Student: The target is a NUDIX domain-containing protein from Kineosporia: MSGRQVVRRPYAMALSLYRRLPRFLRLWIIRRVAPGHTVGALALIEHDGHLLMLKQRHRRGWTFPGGLLNRGENGSSAVVREVEEETGLRVEVGLPFSTVVEPGSRRVDILFWVRVEEQFPVEAAGEALEAGWIAIEDLMDPATTDEPTRTAVAEFVRFQGANPAPHQGRKLGVV

The starting minibinder is: MYIDAIKIDGEPLVLVEDDEGNDYVYDYEELEELAEDLIVAPPNSDGYKVFEINTPDFSFVLVIDSDGNPSVVQTDDVD

The predicted pose of the binder on its target:
């Protein structure tokens, strides 16, 4: 049963006209109409209503382990790399459970959950200065965290219990 | 390689220009078929949808806001 088409005529014409433009003009148009974003990945490493948090040199308050995606990474590979660099933990993550998108800053953070068996001591490493296990209810205090961090905590609270098996990451070891 | 997105008549479309100057246009169904790996975060409380799309030739993150407006972040261009 070949020959069935679902090509929409109006956007095919618009794209045909756009493709006739010189490359430099096409790039100029796109850069004017499509604002860029940066993409990061964060790990919410959880035990018994506490999250593993870090203090970073240039950030106020407690933040999550994580960072920006490098070339060729997806969210899961980036967050696994950053967690190891900042905490020494090797983790496996499941599917992302949510995102935090900040239109004003053009930042996207992809959120991953890791459930662990205990609140083991963690020595901060890399750019992290301090690590601690902080109760979720304490992280909602503006004196403790910045707004993006509180938004991520709220997304985690909203998520909990829905369908955890594909989203649940685990600790693999320590380096 | 250059990747971007635009909404035409309510449809998000992804535009790709390879290093040889060839132009490609994909809708979502075509991206699903092309991707070796397509990872979708559940919509957040604000209704944003975020897709991680990995193909043999390129990778990017697609963000669709609550009004259906698309944007692309190319992870291949980050130094």
């Amino acid at each position: 049963m070949s020959g069935r088409q679902v090509v929409r005529r109006p956007y095919a014409m618009a794209l045909s006209l756009y493709r006739r433009l010189p490359r430099f003009l096409r790039l100029w148009i796109i850069r004017r109409v499509a604002p860029g974003h940066t993409v990061g990945a964060l790990a919410l490493i959880e035990h018994d209503g506490h999250l593993l948090m870090l203090k970073q040199r240039h950030r106020r308050g407690w933040t999550f382990p994580g960072g920006l995606l490098n070339r060729g990474e997806n969210g899961s590979s980036a967050v696994v790399r950053e967690v190891e660099e900042e905490t020494g933990l090797r983790v496996e993550v499941g599917l992302p459970f949510s995102t935090v998108v900040e239109p004003g800053s053009r930042r996207v953070d992809i959120l991953f959950w890791v459930r662990v068996e205990e609140q083991f001591p963690v020595e901060a490493a890399g750019e992290a200065l301090e690590a601690g296990w902080i109760a979720i209810e304490d992280l909602m205090d503006p004196a403790t965290t910045d707004e993006p961090t509180r938004t991520a905590v709220a997304e985690f609270v909203r998520f909990q219990g829905a369908n955890p098996a594909p989203h649940q990451g685990r600790k693999l070891g320590v380096v | 390689m250059y990747i971007d997105a635009i909404k035409i008549d309510g449809e998000p479309l992804v535009l790709v220009e390879d290093d040889e100057g060839n132009d490609y246009v994909y809708d979502y169904e075509e991206l699903e078929e092309l991707a070796e790996d397509l990872i979708v975060a559940p919509p957040n409380s604000d209704g944003y949808k975020v897709f991680e799309i990995n193909t043999p030739d390129f990778s990017f993150v697609l963000v669709i806001d609550s009004d259906g407006n698309p944007s692309v972040v190319q992870t291949d261009d980050v130094d």

What is the site like?

Tutor: One part of the target offers helices bearing greasy L15, Y18, L27 and I30 among several arginines. Another offers strand residues V39, T99, V101 and I110, along with loop residue P96 and helical E155 and R158. All structures and outcomes here are computed, with no experimental confirmation. Each step edits the best design so far, the template.

Student: What does I39L+P42L do?

Tutor: It ranks worse. The binder's strand residue I39 rests on target P96, and loop residue P42 on target F97. The variant has no reliable pose, so lost shape matching is only a guess, and neither edit can be singled out.

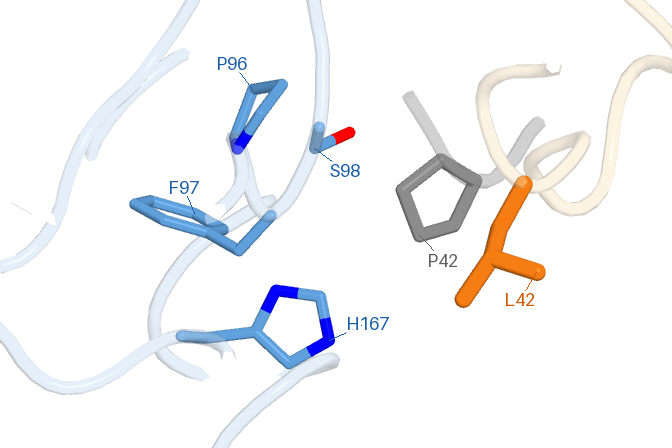
P42L, overlaid on the earlier pose near target P96 and F97, with the old side chain gray, the new one orange and target residues blue. In every panel, a dashed line is a polar contact in that particular model; some don't hold up in repeat predictions, and the text doesn't count them.

Student: And L15G+E17R, in the second strand?

Tutor: That is predicted to be harmful. Binder L15 leans on target Y18, and E17 forms a salt bridge with target R26. The variant's placement is uncertain, but glycine removes a greasy side chain and arginine brings like charges together; either could hurt.

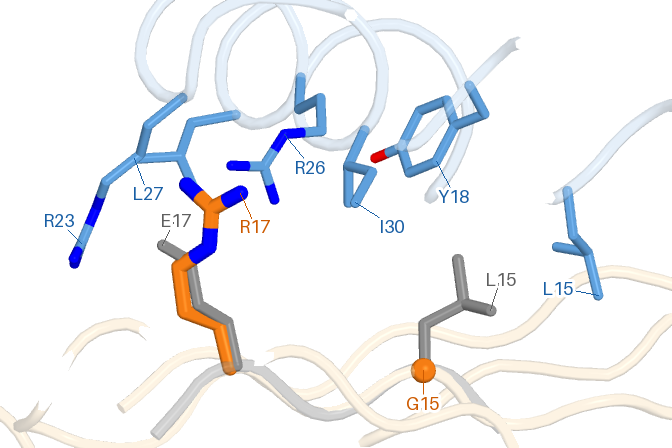
L15G+E17R, overlaid on the earlier pose near target Y18 and R26.

Student: How about I8L+D23Q?

Tutor: It ranks far worse, with no dependable pose. In the template's strands, I8 meets target Y11 and L15, while D23 lies against target R19. Altered branching or lost negative charge might be responsible.

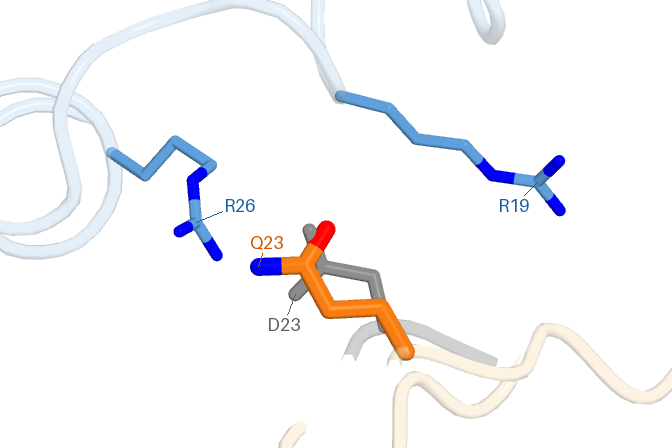
D23Q beside target R19 and R26.

Student: What about A41F, in the fourth strand?

Tutor: It is predicted to diminish binding sharply. The binder's small alanine touches target P96. The variant cannot be placed with confidence, perhaps because a rigid aromatic ring does not fit there.

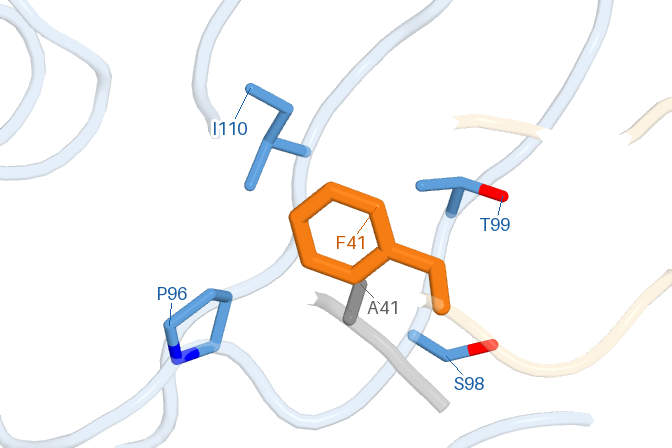
A41F near target P96, S98, T99 and I110.

Student: Next is Y48D, in a loop.

Tutor: It is far superior by the score and becomes the template. Both side chains contact target V101, so that contact doesn't explain the gain. The pose shifts: the hydrogen bond to target H37 passes from binder S71 to the backbone of V72, and binder D76 settles against target R71. The smaller residue may allow better seating.

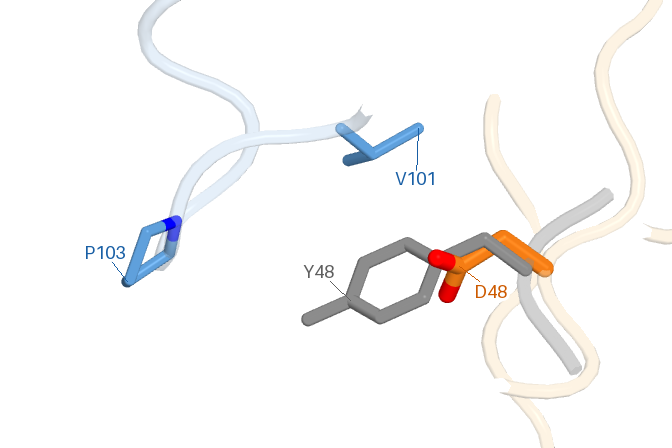
Y48D beside target V101 and P103.

Student: What happens with A41I?

Tutor: It is predicted to bind better, and we keep it. Where alanine reaches only target P96, isoleucine also reaches S98, T99 and I110. It seems to fill a space that alanine leaves open and phenylalanine fits poorly.

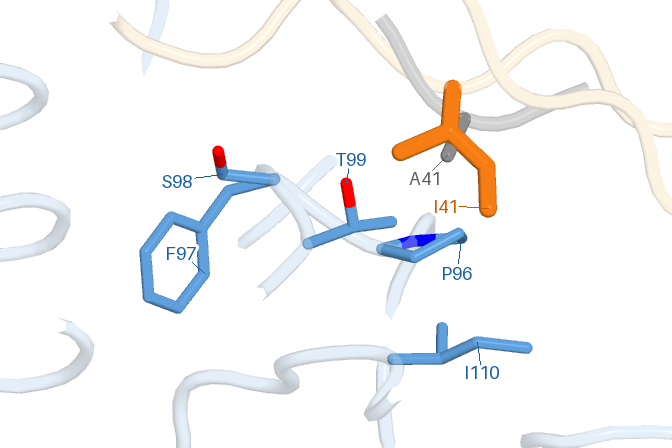
A41I among target P96, S98, T99 and I110.

Student: And Y2F, in the first strand?

Tutor: The ranking barely moves, so the template stays. Tyrosine sits on target I30, and phenylalanine touches L27 as well. The hydroxyl appears dispensable here.

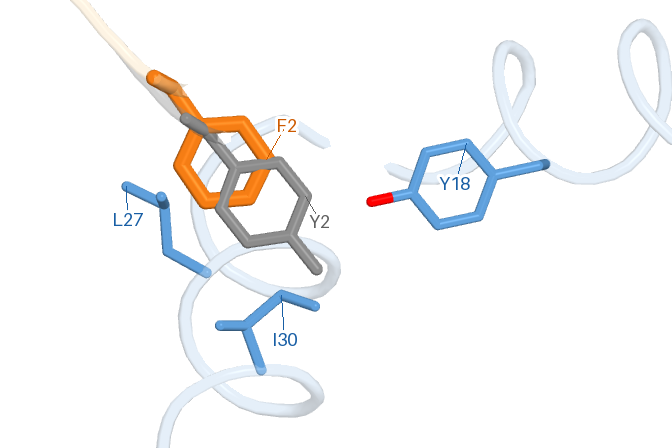
Y2F near target L27 and I30.

Student: Does E30K, in the binder's helix, matter?

Tutor: It is predicted to be harmless, without earning a place. Glutamate only grazes target R8, while lysine lies against target Q5. So marginal a contact may explain why reversing the charge is tolerated.

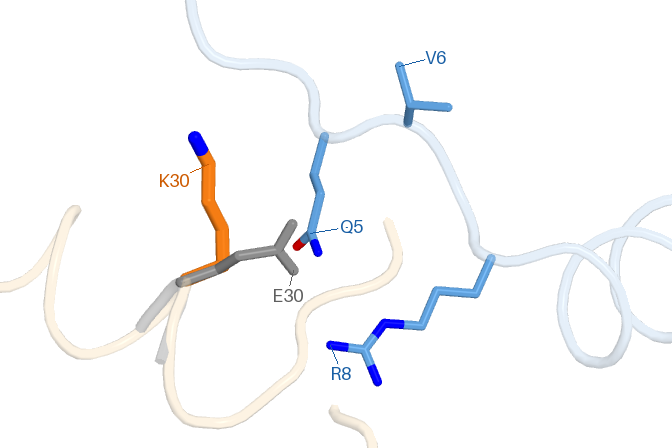
E30K near target Q5 and R8.

Student: What about I41E?

Tutor: It ranks far worse, and no trustworthy pose remains. Isoleucine nestles among target P96, S98, T99 and I110. Burying a carboxylate there would probably cost its surrounding water without supplying a positive partner.

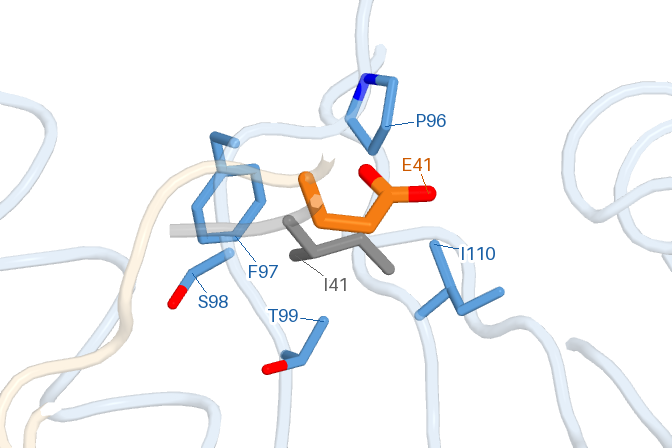
I41E near target P96, S98, T99 and I110.

Student: And Y24L, in the third strand?

Tutor: It ranks about level and is not kept. The tyrosine rests on target R4, whereas leucine has no lasting partner, suggesting that this contact adds little.

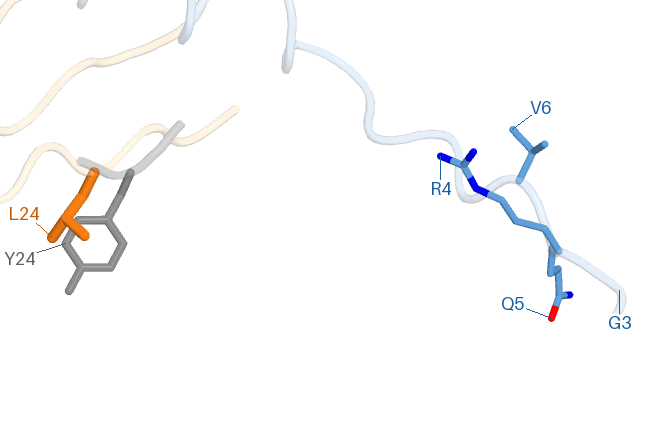
Y24L near target R4 and Q5.

Student: How does L34E fare, in the helix?

Tutor: It is predicted to be neutral, so the template stands. Leucine brushes target S2 and R4; glutamate hydrogen-bonds to S2. Elsewhere, the binder gains packing on target Y11, Y18 and I30, but its D23 loses a salt bridge to target R19. These changes may cancel.

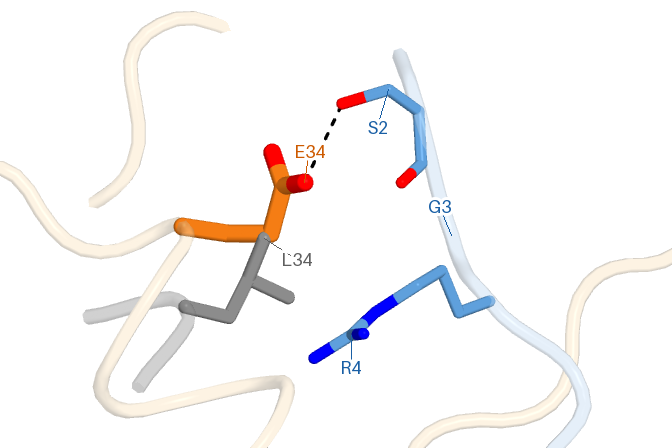
L34E near target S2 and R4.

Student: What of L13Y, in the second strand?

Tutor: The score hardly changes, and leucine stays. Both residues lie against target Y11, and tyrosine adds a hydrogen bond to it. That bond may merely replace one with water.

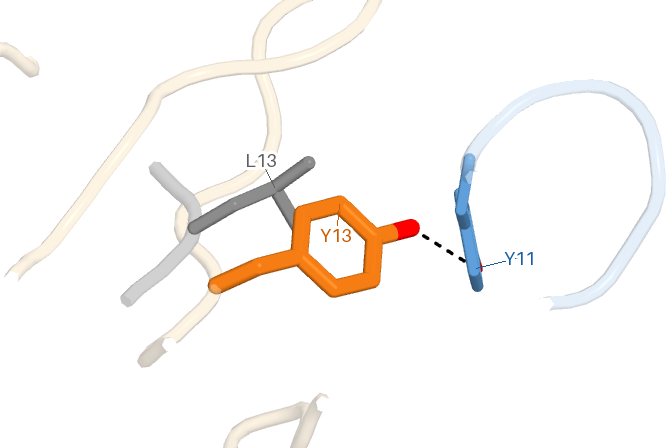
L13Y beside target Y11.

Student: Then E52K, in the fifth strand?

Tutor: It is predicted to be very harmful. Glutamate accepts a hydrogen bond from the backbone of target G75 and touches I110. Lysine cannot accept that bond and only skims target L69 and E73, while binder T75 loses its contact with L69. The glutamate looks like an anchor.

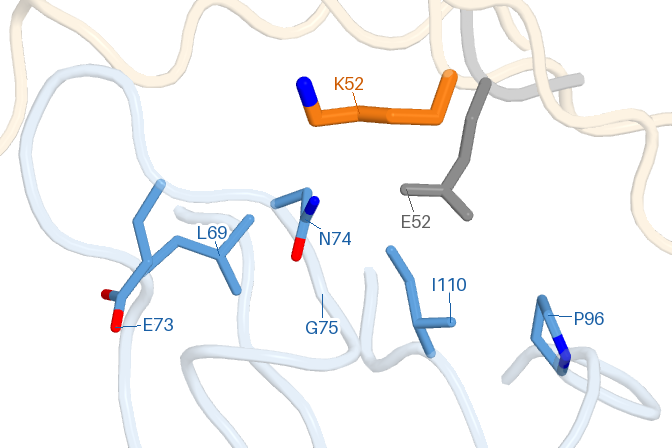
E52K near target L69, E73, G75 and I110.

Student: And S45Q, in the loop?

Tutor: It ranks much the same and is set aside. Both residues hydrogen-bond to target E155 through backbone and side chain, and both touch R158. Glutamine's extra packing on E155 brings no evident benefit.

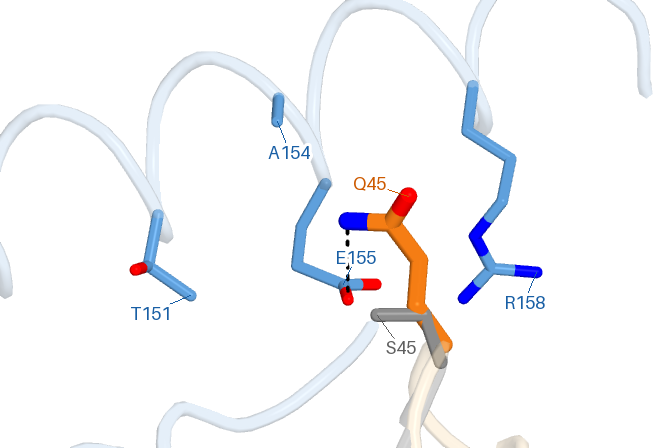
S45Q beside target E155 and R158.

Student: What does D4S+D23E do?

Tutor: The pair is predicted to boost binding and becomes the template. Binder D4 has no consistent partner, but serine touches target I30 and hydrogen-bonds to its backbone. Binder D23 contacts target L15 and pairs with R19; the longer glutamate instead forms salt bridges with R23 and R26 and lies on L27. The pose shifts too, bringing binder Y2 onto target R31 and I8 onto target A14 and Y18. Either edit, or both, could account for the gain.

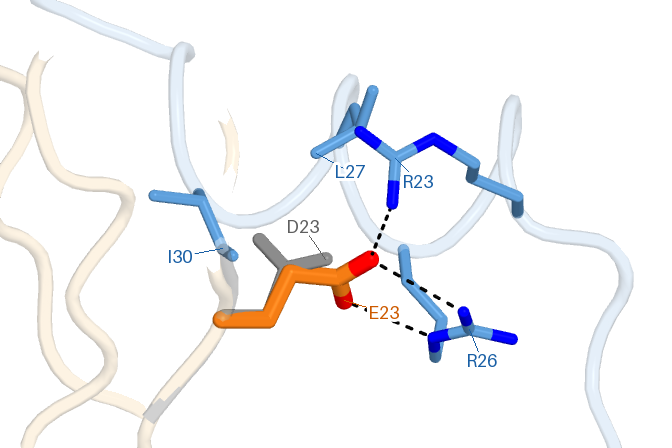
D23E, with the old binder overlaid on the new pose, near target R23, R26 and L27.

Student: How about S45E+D48I?

Tutor: It is far inferior by the score. Glutamate loses serine's contacts with target E155 and R158, plausibly repelled by E155. Isoleucine still touches target V101, though it may seat poorly, as tyrosine seems to. The pose moves, and binder S4 loses its bond to target I30. Despite new contacts elsewhere, the pair loses out, and we cannot apportion the blame.

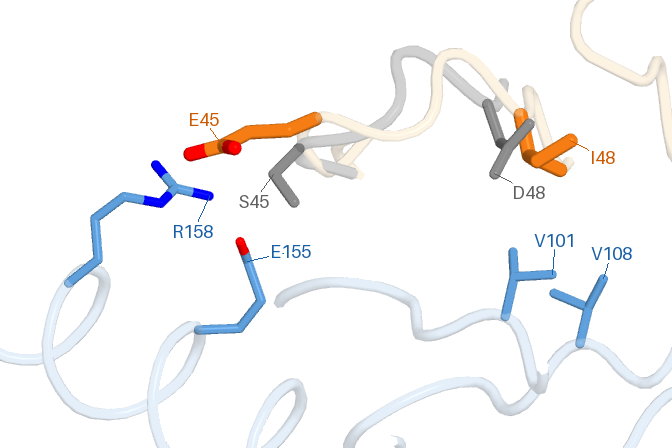
S45E+D48I near target V101, E155 and R158.

Student: And E23F?

Tutor: It is predicted to bind worse. Phenylalanine finds target Y18 but gives up the salt bridges to target R23 and R26. As the pose shifts, binder S4 leaves target I30, and I8 trades target Y18 for Y11. An acid appears to suit this arginine-rich patch better than a ring.

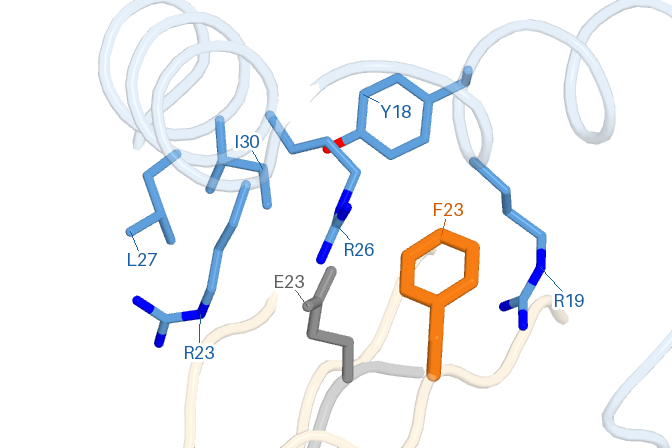
E23F near target Y18, R23 and R26.

Student: Which design is best overall?

Tutor: The one carrying D4S+D23E+A41I+Y48D, which ranks far better than the start and has a confidently predicted interface: MYISAIKIDGEPLVLVEDDEGNEYVYDYEELEELAEDLIVIPPNSDGDKVFEINTPDFSFVLVIDSDGNPSVVQTDDVD

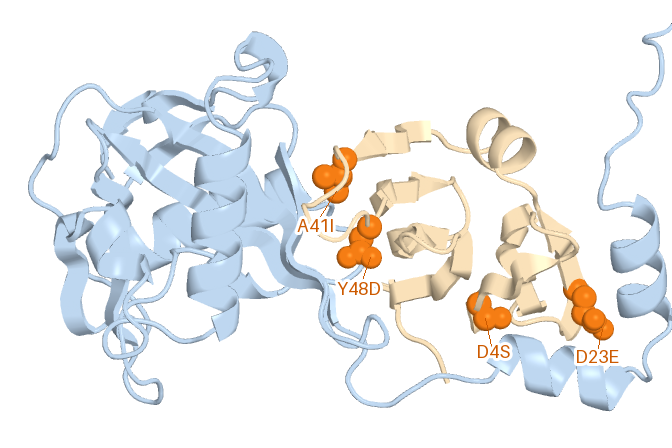
The whole final complex, with the target pale blue, the binder pale orange and side chains differing from the start as orange spheres.

Student: So what does this target want from a binder?

Tutor: The predictions favor a medium, aliphatic side chain at binder position 41, with isoleucine fitting between target P96 and I110. They favor aspartate over tyrosine at 48, and glutamate at 52 to meet the backbone of target G75. At 45, neutral serine or glutamine can bond to target E155. Toward the target's helices, they favor serine at 4 together with glutamate at 23, which faces target R23 and R26.

Binder I8, L15, E17, I39 and P42 also line the interface and seem worth retaining, though they change only in pairs. Positions 2, 13, 24, 30 and 34 tolerate the substitutions tried. Avoid phenylalanine or glutamate at 41, lysine at 52, phenylalanine at 23 and, less certainly, an acid at 45 or isoleucine at 48.